# Mutations in a minibinder against a DNA primase/polymerase bifunctional N-terminal domain-containing protein

Target sequence: MDTQSREVNLDWIPASGFQLRKAGVQFDAVRVDDEDGRRLADLLERMTGGDPGPVVIEAYGRRSVYFLVPPGSTAHRPWPRGVIRLNSGPAHVSYIPVPALRGRTWPLSWRFPPVAADRFVHPLLLRNAACALLS

Starting binder, 72 residues: MKKKLPVTDEETAKLLEMIKKIFNKSSPIYVEVDGGTVHVVVPDKDPDDDEKIADKLIEKANKLIKEFFELQ

Structure prediction before any mutation:
């Protein structure tokens, strides 16, 4: 019923609206736009039995879907076309939009909200699902 | 907050355009704007200074976003 984890234990989630968060600190992200991103999120939901980890959806512009993954986890393996890796390195810094858990946050919302500080989308599972769906 | 109606999509779209202006107007660093998401590319020529510039721009954008949703 009521768990030990609360949204206030995650200092990178804003209290209202949305905020831009630096990749490589608490998480990186994988971005897939439009219907491909939505289908990938649905596939991950099925593969994980309903709990794929934190996923943000944007309803405006490119209608992007952001899969939050552990920091550094997108750097070492190839990803299929249609995937944009949002990470940070010596020559670049990426910023990821993160919405609040409640209130007005449009154009961003949580498709799957975070439930714990150290629980992210499984990067190898995500990569395998993306390869299966987008390749 | 004393709003009777939710913030409209048009009002939020104006916020997103203002954020774009912050990056276009004041960015001595390479900035990639892709769709509704901002990607800031910081060259490795002087990483401490370029990263500080990026952090300040993001701080300004985050402050504007926060104020918009709080409607202070």

The site on this primase/polymerase domain protein consists of several strands and their neighbouring loops. The binder's second strand pairs with the target strand around Val93. Its second helix runs across target Lys22, Tyr95, Leu20, Gln19 and Phe18, while its first helix meets the target's loop aromatics Tyr60 and Trp106.

All structures and effects described here are computed predictions, plausible but not checked by experiment.

## Trial 1: Asn62Thr

Asn62Thr is predicted to be strongly deleterious relative to the starting design. Binder Asn62, in the second helix, lies against target Gln19 and Leu20 and hydrogen bonds with both, reaching the backbone of Leu20. With threonine, the binder cannot be placed reliably. The shorter, branched side chain probably cannot reproduce the amide's hydrogen bonding.

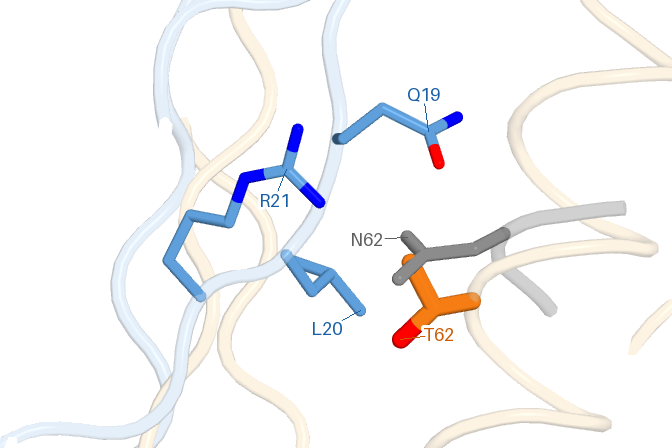
Asn62Thr overlaid on the earlier pose, with the old side chain gray, the new one orange, and target Gln19, Leu20 and Arg21 blue. These views use one predicted model apiece and draw its polar contacts as dashes; only those that persist from model to model count as bonds in the text.

## Trial 2: Asp9Ala

Asp9Ala is predicted to be neutral and is not kept. Binder Asp9, in the first helix, rests against target Trp106, whereas alanine makes no lasting contact. A backbone hydrogen bond between binder Asp34 and target Arg31 also disappears. Neither interaction seems to contribute much here.

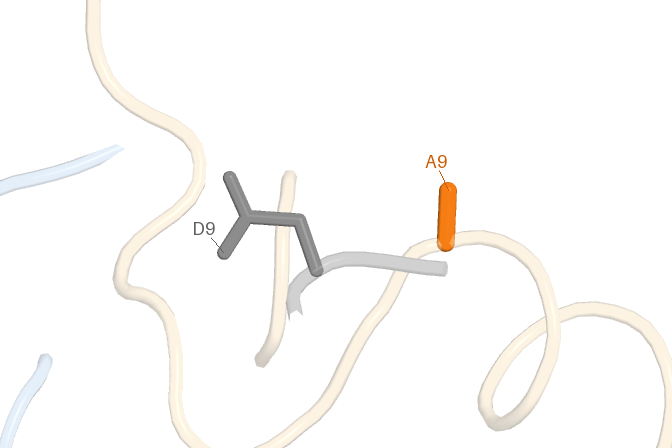
Asp9Ala, with the old binder overlaid on the new pose and no target residue near enough to draw.

## Trial 3: Asp9Ile/His39Ile/Val40Met

Asp9Ile/His39Ile/Val40Met ranks lower than the starting design. Before mutation, binder Asp9 touches target Trp106, binder His39 has no stable partner, and binder Val40 pairs with the backbone of target Val93 while contacting Tyr95. The variant's placement is uncertain. Methionine may fit poorly at the paired strands, but its effect cannot be separated from the others.

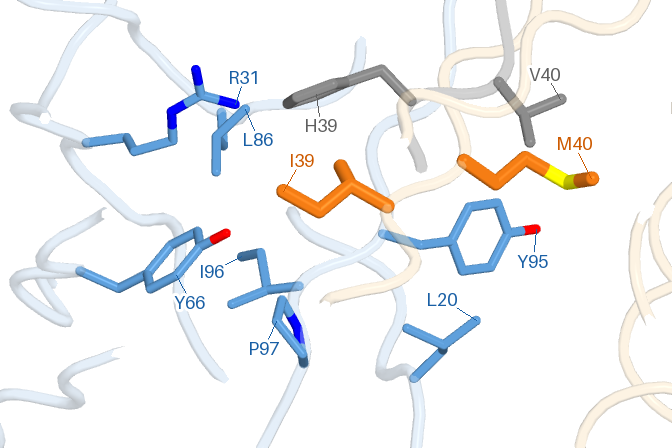
Val40Met and His39Ile overlaid on the earlier pose, near target Arg31, Tyr66, Leu86 and Tyr95.

## Trial 4: Leu16Asp/Asn62Gly/Glu70Pro

Leu16Asp/Asn62Gly/Glu70Pro is predicted to diminish binding greatly, and no dependable complex emerges. The mutations put a charge where binder Leu16 meets target Tyr60, remove the hydrogen-bonding amide of binder Asn62, and replace a glutamate that only grazes target Ser16. Glycine and proline also tend to destabilize helices, so several causes are plausible.

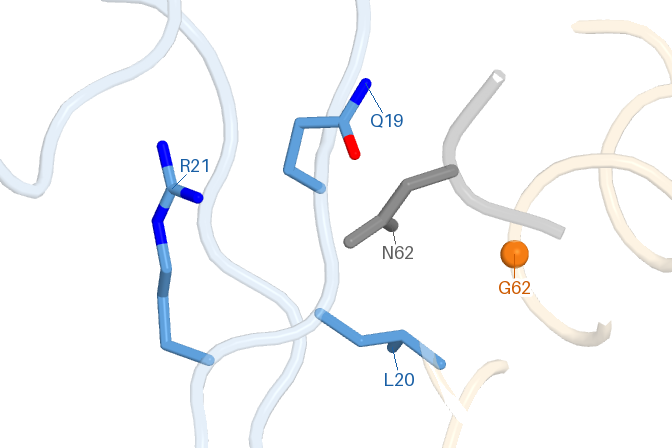
Asn62Gly beside target Gln19, Leu20 and Arg21.

## Trial 5: Val7Ile/Thr12Ile/Gly36Leu

Val7Ile/Thr12Ile/Gly36Leu is predicted to boost binding greatly and becomes the best design so far. Binder Ile7 reaches target Trp106, which valine does not steadily touch. Binder Ile12 keeps threonine's contact with Trp106 and adds target Tyr60 and Pro107. Where glycine only brushes target Glu58, binder Leu36 settles against Phe18, Glu58, Pro97 and Leu108. Binder Leu5 also gains a backbone hydrogen bond to target Arg104. Burial of more nonpolar surface likely explains the gain, though no single mutation can be credited.

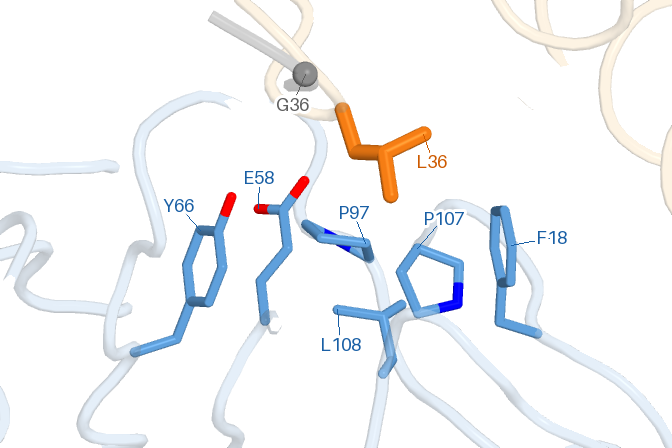
Gly36Leu among target Phe18, Glu58, Pro97 and Leu108.

## Trial 6: Leu5Asp/Ile7Val/Leu36Tyr

Leu5Asp/Ile7Val/Leu36Tyr ranks lower than the best design so far. Binder position 5 loses its backbone hydrogen bond to target Arg104, and position 7 lets go of target Trp106. Binder Tyr36 keeps leucine's partners and adds target Pro107, but binder Ile12 and Leu16 lose target Tyr60. The extra contact apparently fails to offset a looser hold on the target loops.

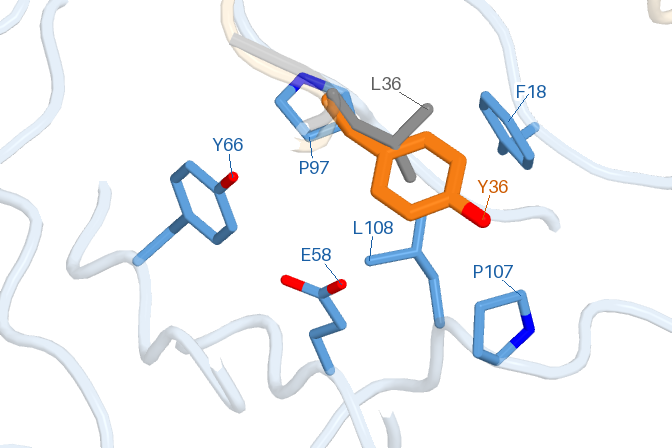
Leu36Tyr among target Phe18, Glu58, Pro97, Pro107 and Leu108.

## Trial 7: Ile65Glu

Ile65Glu is predicted to be highly deleterious. Binder Ile65, in the second helix, covers target Phe18, and the glutamate variant has no well-defined position on the target. Burying a carboxylate against an aromatic ring is probably too costly, since the charge sheds water without gaining a partner.

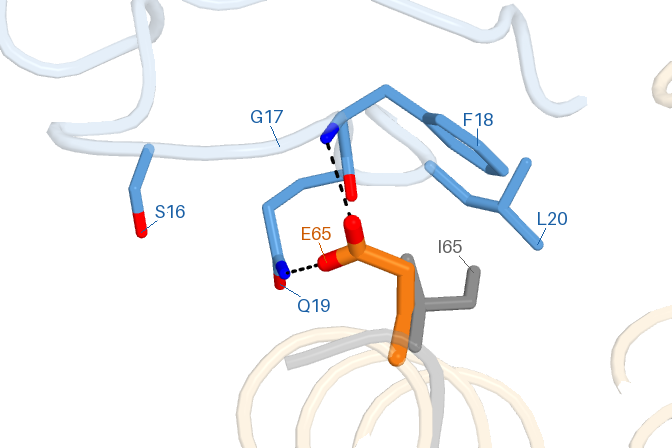
Ile65Glu near target Gly17, Phe18, Gln19 and Leu20.

## Trial 8: His39Ala/Val40Ile/Ile65Val

His39Ala/Val40Ile/Ile65Val ranks far lower. In the best design so far, binder His39 touches target His92 and hydrogen bonds to Ser94, binder Val40 pairs with target Val93, and binder Ile65 meets target Phe18. The variant's contacts cannot be assigned with confidence. Losing the histidine, crowding the strand or shortening the side chain over Phe18 could each contribute.

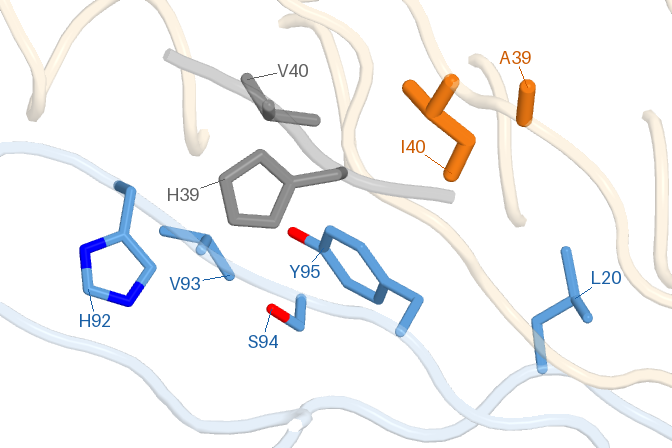
Val40Ile and His39Ala overlaid on the earlier pose, alongside target His92, Val93, Ser94 and Tyr95.

## Trial 9: Pro6Ile/Ala54Gly/Ile65Met

Pro6Ile/Ala54Gly/Ile65Met is predicted to diminish binding sharply. Binder Met65 retains target Phe18 and adds Gln19 and Leu20. Binder position 6 loses a faint contact with target Arg104, position 54 still skims target Tyr95, and binder His39 loses target His92. These modest shifts do not explain so large a drop. Replacing proline and putting glycine in a helix may make the binder too flexible.

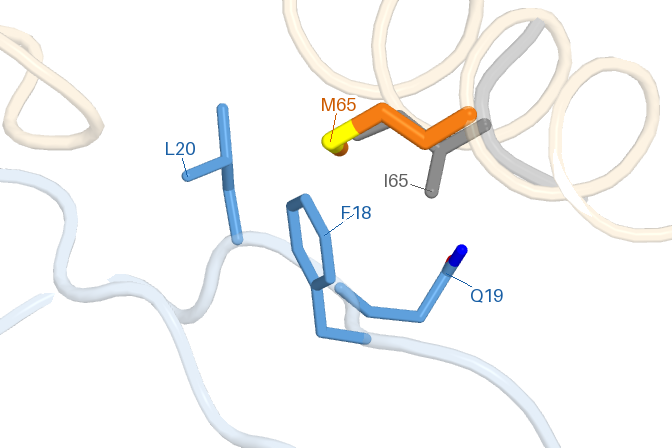
Ile65Met beside target Phe18, Gln19 and Leu20.

## Trial 10: Val42Phe

Val42Phe is predicted to be beneficial and is carried forward. Binder Val42, in the loop after the second strand, touches target Ala91 and pairs with its backbone. Phenylalanine preserves both interactions and extends over target His92 and Val93. As the only mutation, it accounts for the gain, probably by covering more surface at the end of the strand pairing.

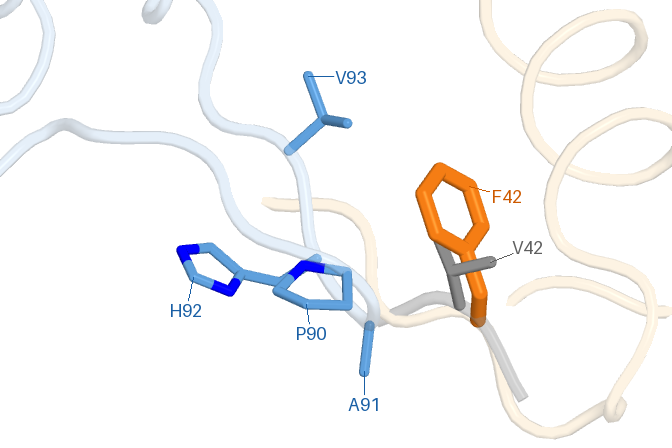
Val42Phe beside target Pro90, Ala91, His92 and Val93.

## Trial 11: Ala13Phe/Leu15His/Ala54Ile

Ala13Phe/Leu15His/Ala54Ile ranks much lower than the best design so far. Binder Phe13 and Ile54 turn marginal contacts with target Tyr60 and Tyr95, respectively, into closer ones, while binder position 15 loses its light touch on target Phe18. Elsewhere, binder Leu5, Ile7 and Asp9 disengage from target Arg104, Trp106 and Tyr60. The new side chains may displace the binder's N-terminal region, costing more than they add.

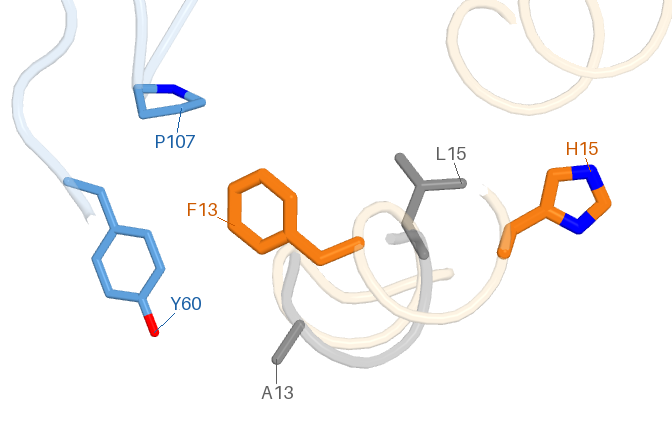
Ala13Phe and Leu15His near target Tyr60 and Pro107, with the old binder overlaid on the new pose.

## Trial 12: Val40Leu/Pro47Leu

Val40Leu/Pro47Leu is predicted to be strongly deleterious. Like valine, binder Leu40 pairs with target Val93 and contacts Tyr95, but nearby binder Val38 loses Tyr95. Binder Leu47 gives up proline's glancing contact with target Pro90. Every variant with a larger residue at position 40 ranks lower, suggesting limited room, although each also carries other mutations.

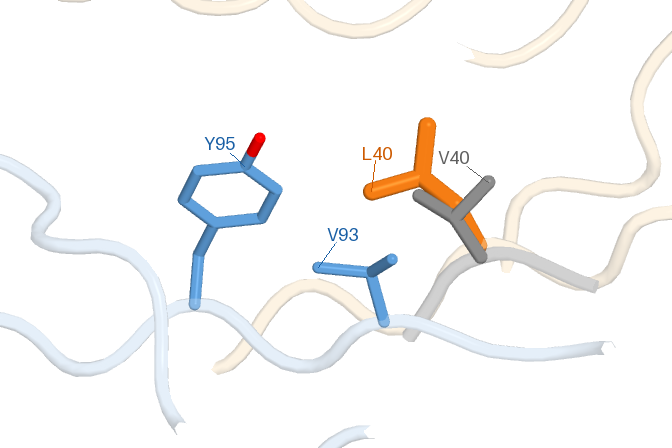
Val40Leu beside target Val93 and Tyr95.

## Trial 13: Glu51Tyr/Ala54Arg

Glu51Tyr/Ala54Arg is predicted to diminish binding severely. Tyrosine removes the salt bridge from binder Glu51 to target Lys22. Binder Arg54 reaches target Val93 and hydrogen bonds to Tyr95, but brings a positive charge close to Lys22. Binder Asp55 loses its bonds to Lys22 and Tyr95, and binder Ile58 loses target Leu20. Trading attraction for repulsion around the lysine is the likely cause.

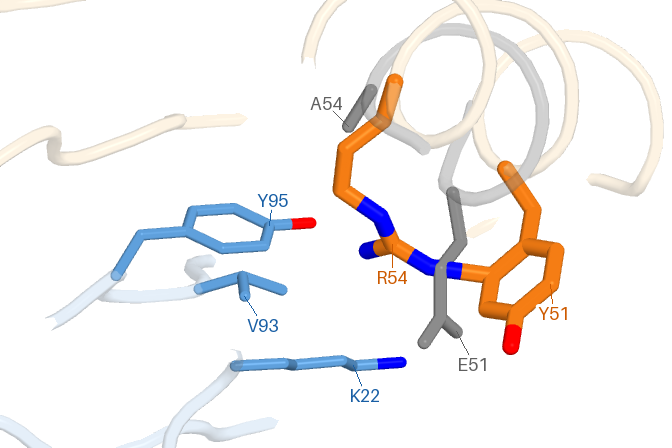
Ala54Arg and Glu51Tyr near target Lys22, Val93 and Tyr95.

## Trial 14: Lys2Leu

Lys2Leu ranks about level with the best design so far and is not adopted. Neither residue at this position near the binder's N-terminus engages the target consistently. Binder Val40 gains a contact with target Val93, with no evident benefit.

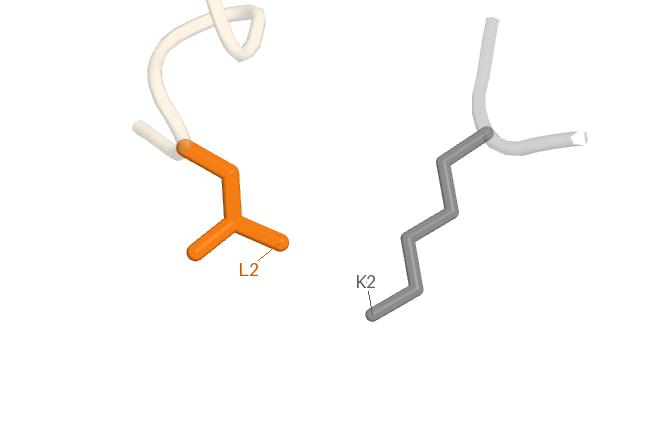
Lys2Leu, with the old binder overlaid on the new pose and no target residue within drawing range.

## Trial 15: Ile58Phe

Ile58Phe is predicted to be highly deleterious. Both side chains at binder position 58 sit against target Leu20 and Tyr95. With phenylalanine, binder Val38 loses Tyr95, although binder Leu36 gains target Glu58 and binder Ile65 gains Leu20. The contacts alone hardly account for the size of the drop; the rigid ring may crowd the junction of helix, strand and target.

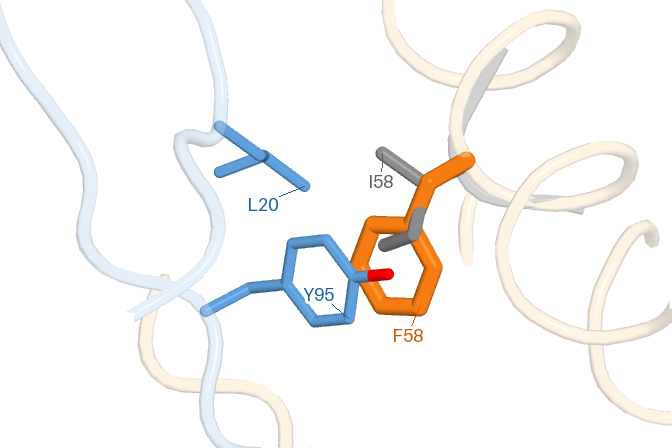
Ile58Phe beside target Leu20 and Tyr95.

## Trial 16: Leu16Tyr/Leu36Pro

Leu16Tyr/Leu36Pro ranks higher and becomes the best design so far. Binder Tyr16 keeps leucine's contact with target Tyr60 and adds a hydrogen bond to target Glu58. Binder Pro36 retains target Phe18 and Pro97 and exchanges Leu108 for Glu58. Binder Ala13, Val40 and Ile65 gain contacts, while backbone hydrogen bonds to target Arg31 and Arg104 from binder Asp34 and Gln72 are lost. The tyrosine hydroxyl, a loop stiffened by proline, or both may be responsible.

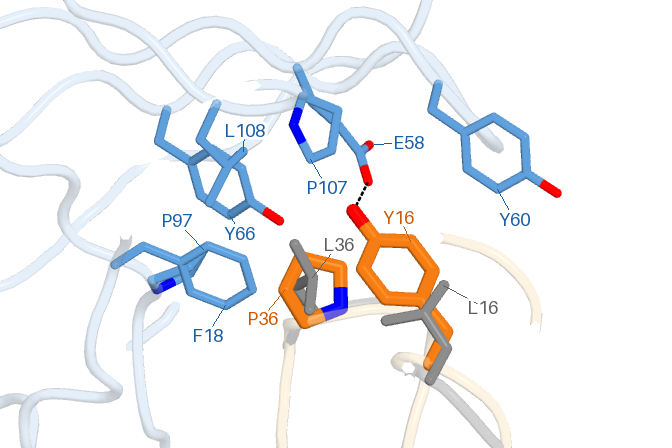
Leu36Pro and Leu16Tyr among target Phe18, Glu58, Tyr60 and Pro97.

## Trial 17: Leu5Gly/Ile19Val/Phe69Tyr

Leu5Gly/Ile19Val/Phe69Tyr is predicted to be neutral and is not retained. Binder Gly5 keeps the backbone hydrogen bond to target Arg104, and binder position 19 still has no steady partner. Binder Tyr69 preserves phenylalanine's contacts with target Gly17, Phe18, Arg104 and Thr105 and adds a hydrogen bond to the Trp106 backbone. Binder Lys4 and Ala13 lose target Arg104 and Tyr60, respectively, so small gains and losses may cancel.

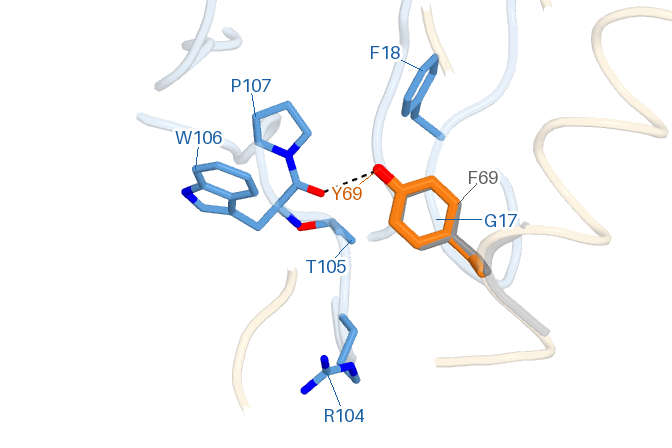
Phe69Tyr near target Gly17, Phe18, Arg104, Thr105 and Trp106.

## Final design: Val7Ile/Thr12Ile/Leu16Tyr/Gly36Pro/Val42Phe

The overall best design comes from trial 16 and builds on trials 5 and 10. It ranks far higher than the start, and its interface is predicted with confidence.

Final sequence: MKKKLPITDEEIAKLYEMIKKIFNKSSPIYVEVDGPTVHVVFPDKDPDDDEKIADKLIEKANKLIKEFFELQ

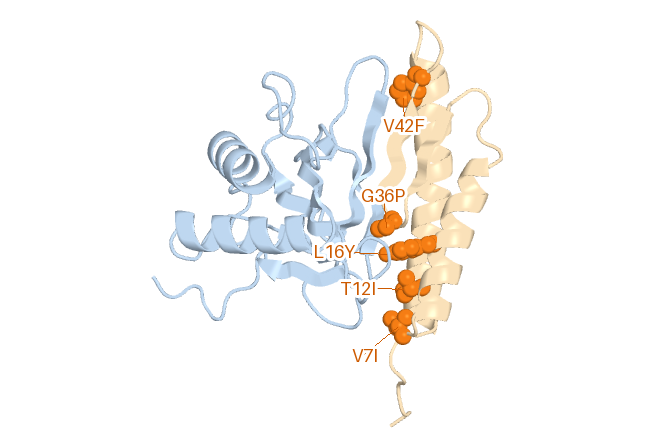
The final complex, with the target pale blue, the binder pale orange and the side chains that differ from the start as orange spheres.

## What this target wants from a binder

The predictions favor a binder strand whose backbone, at positions 38, 40 and 42, pairs with target Tyr95, Val93 and Ala91. A compact valine appears to suit position 40, phenylalanine improves on valine at 42, and binder His39 supplies a hydrogen bond to target Ser94. Nearby, binder Asp34 forms salt bridges with target Arg31 and Arg62, though no trial tests it.

Along the binder's second helix, the favored pattern is acidic residues at 51 and 55 for target Lys22, isoleucine at 58 for Leu20 and Tyr95, asparagine at 62 for Gln19 and Leu20, and isoleucine at 65 with an aromatic ring at 69 around Phe18.

At the target's loops, the higher-ranking designs use isoleucines at binder positions 7 and 12 to cover Trp106, and leucine or proline at 36 against Phe18 and Pro97. The best adds tyrosine at 16 for target Tyr60 and Glu58. These preferences come from combined mutations.

The predictions argue against threonine at binder position 62, a negative charge at 65 and a bulky ring at 58, and less directly against positive charge near target Lys22 or a larger residue at binder position 40. Added contacts seem to help only when the strand pairing, the helix anchors and the hold on the target loops survive.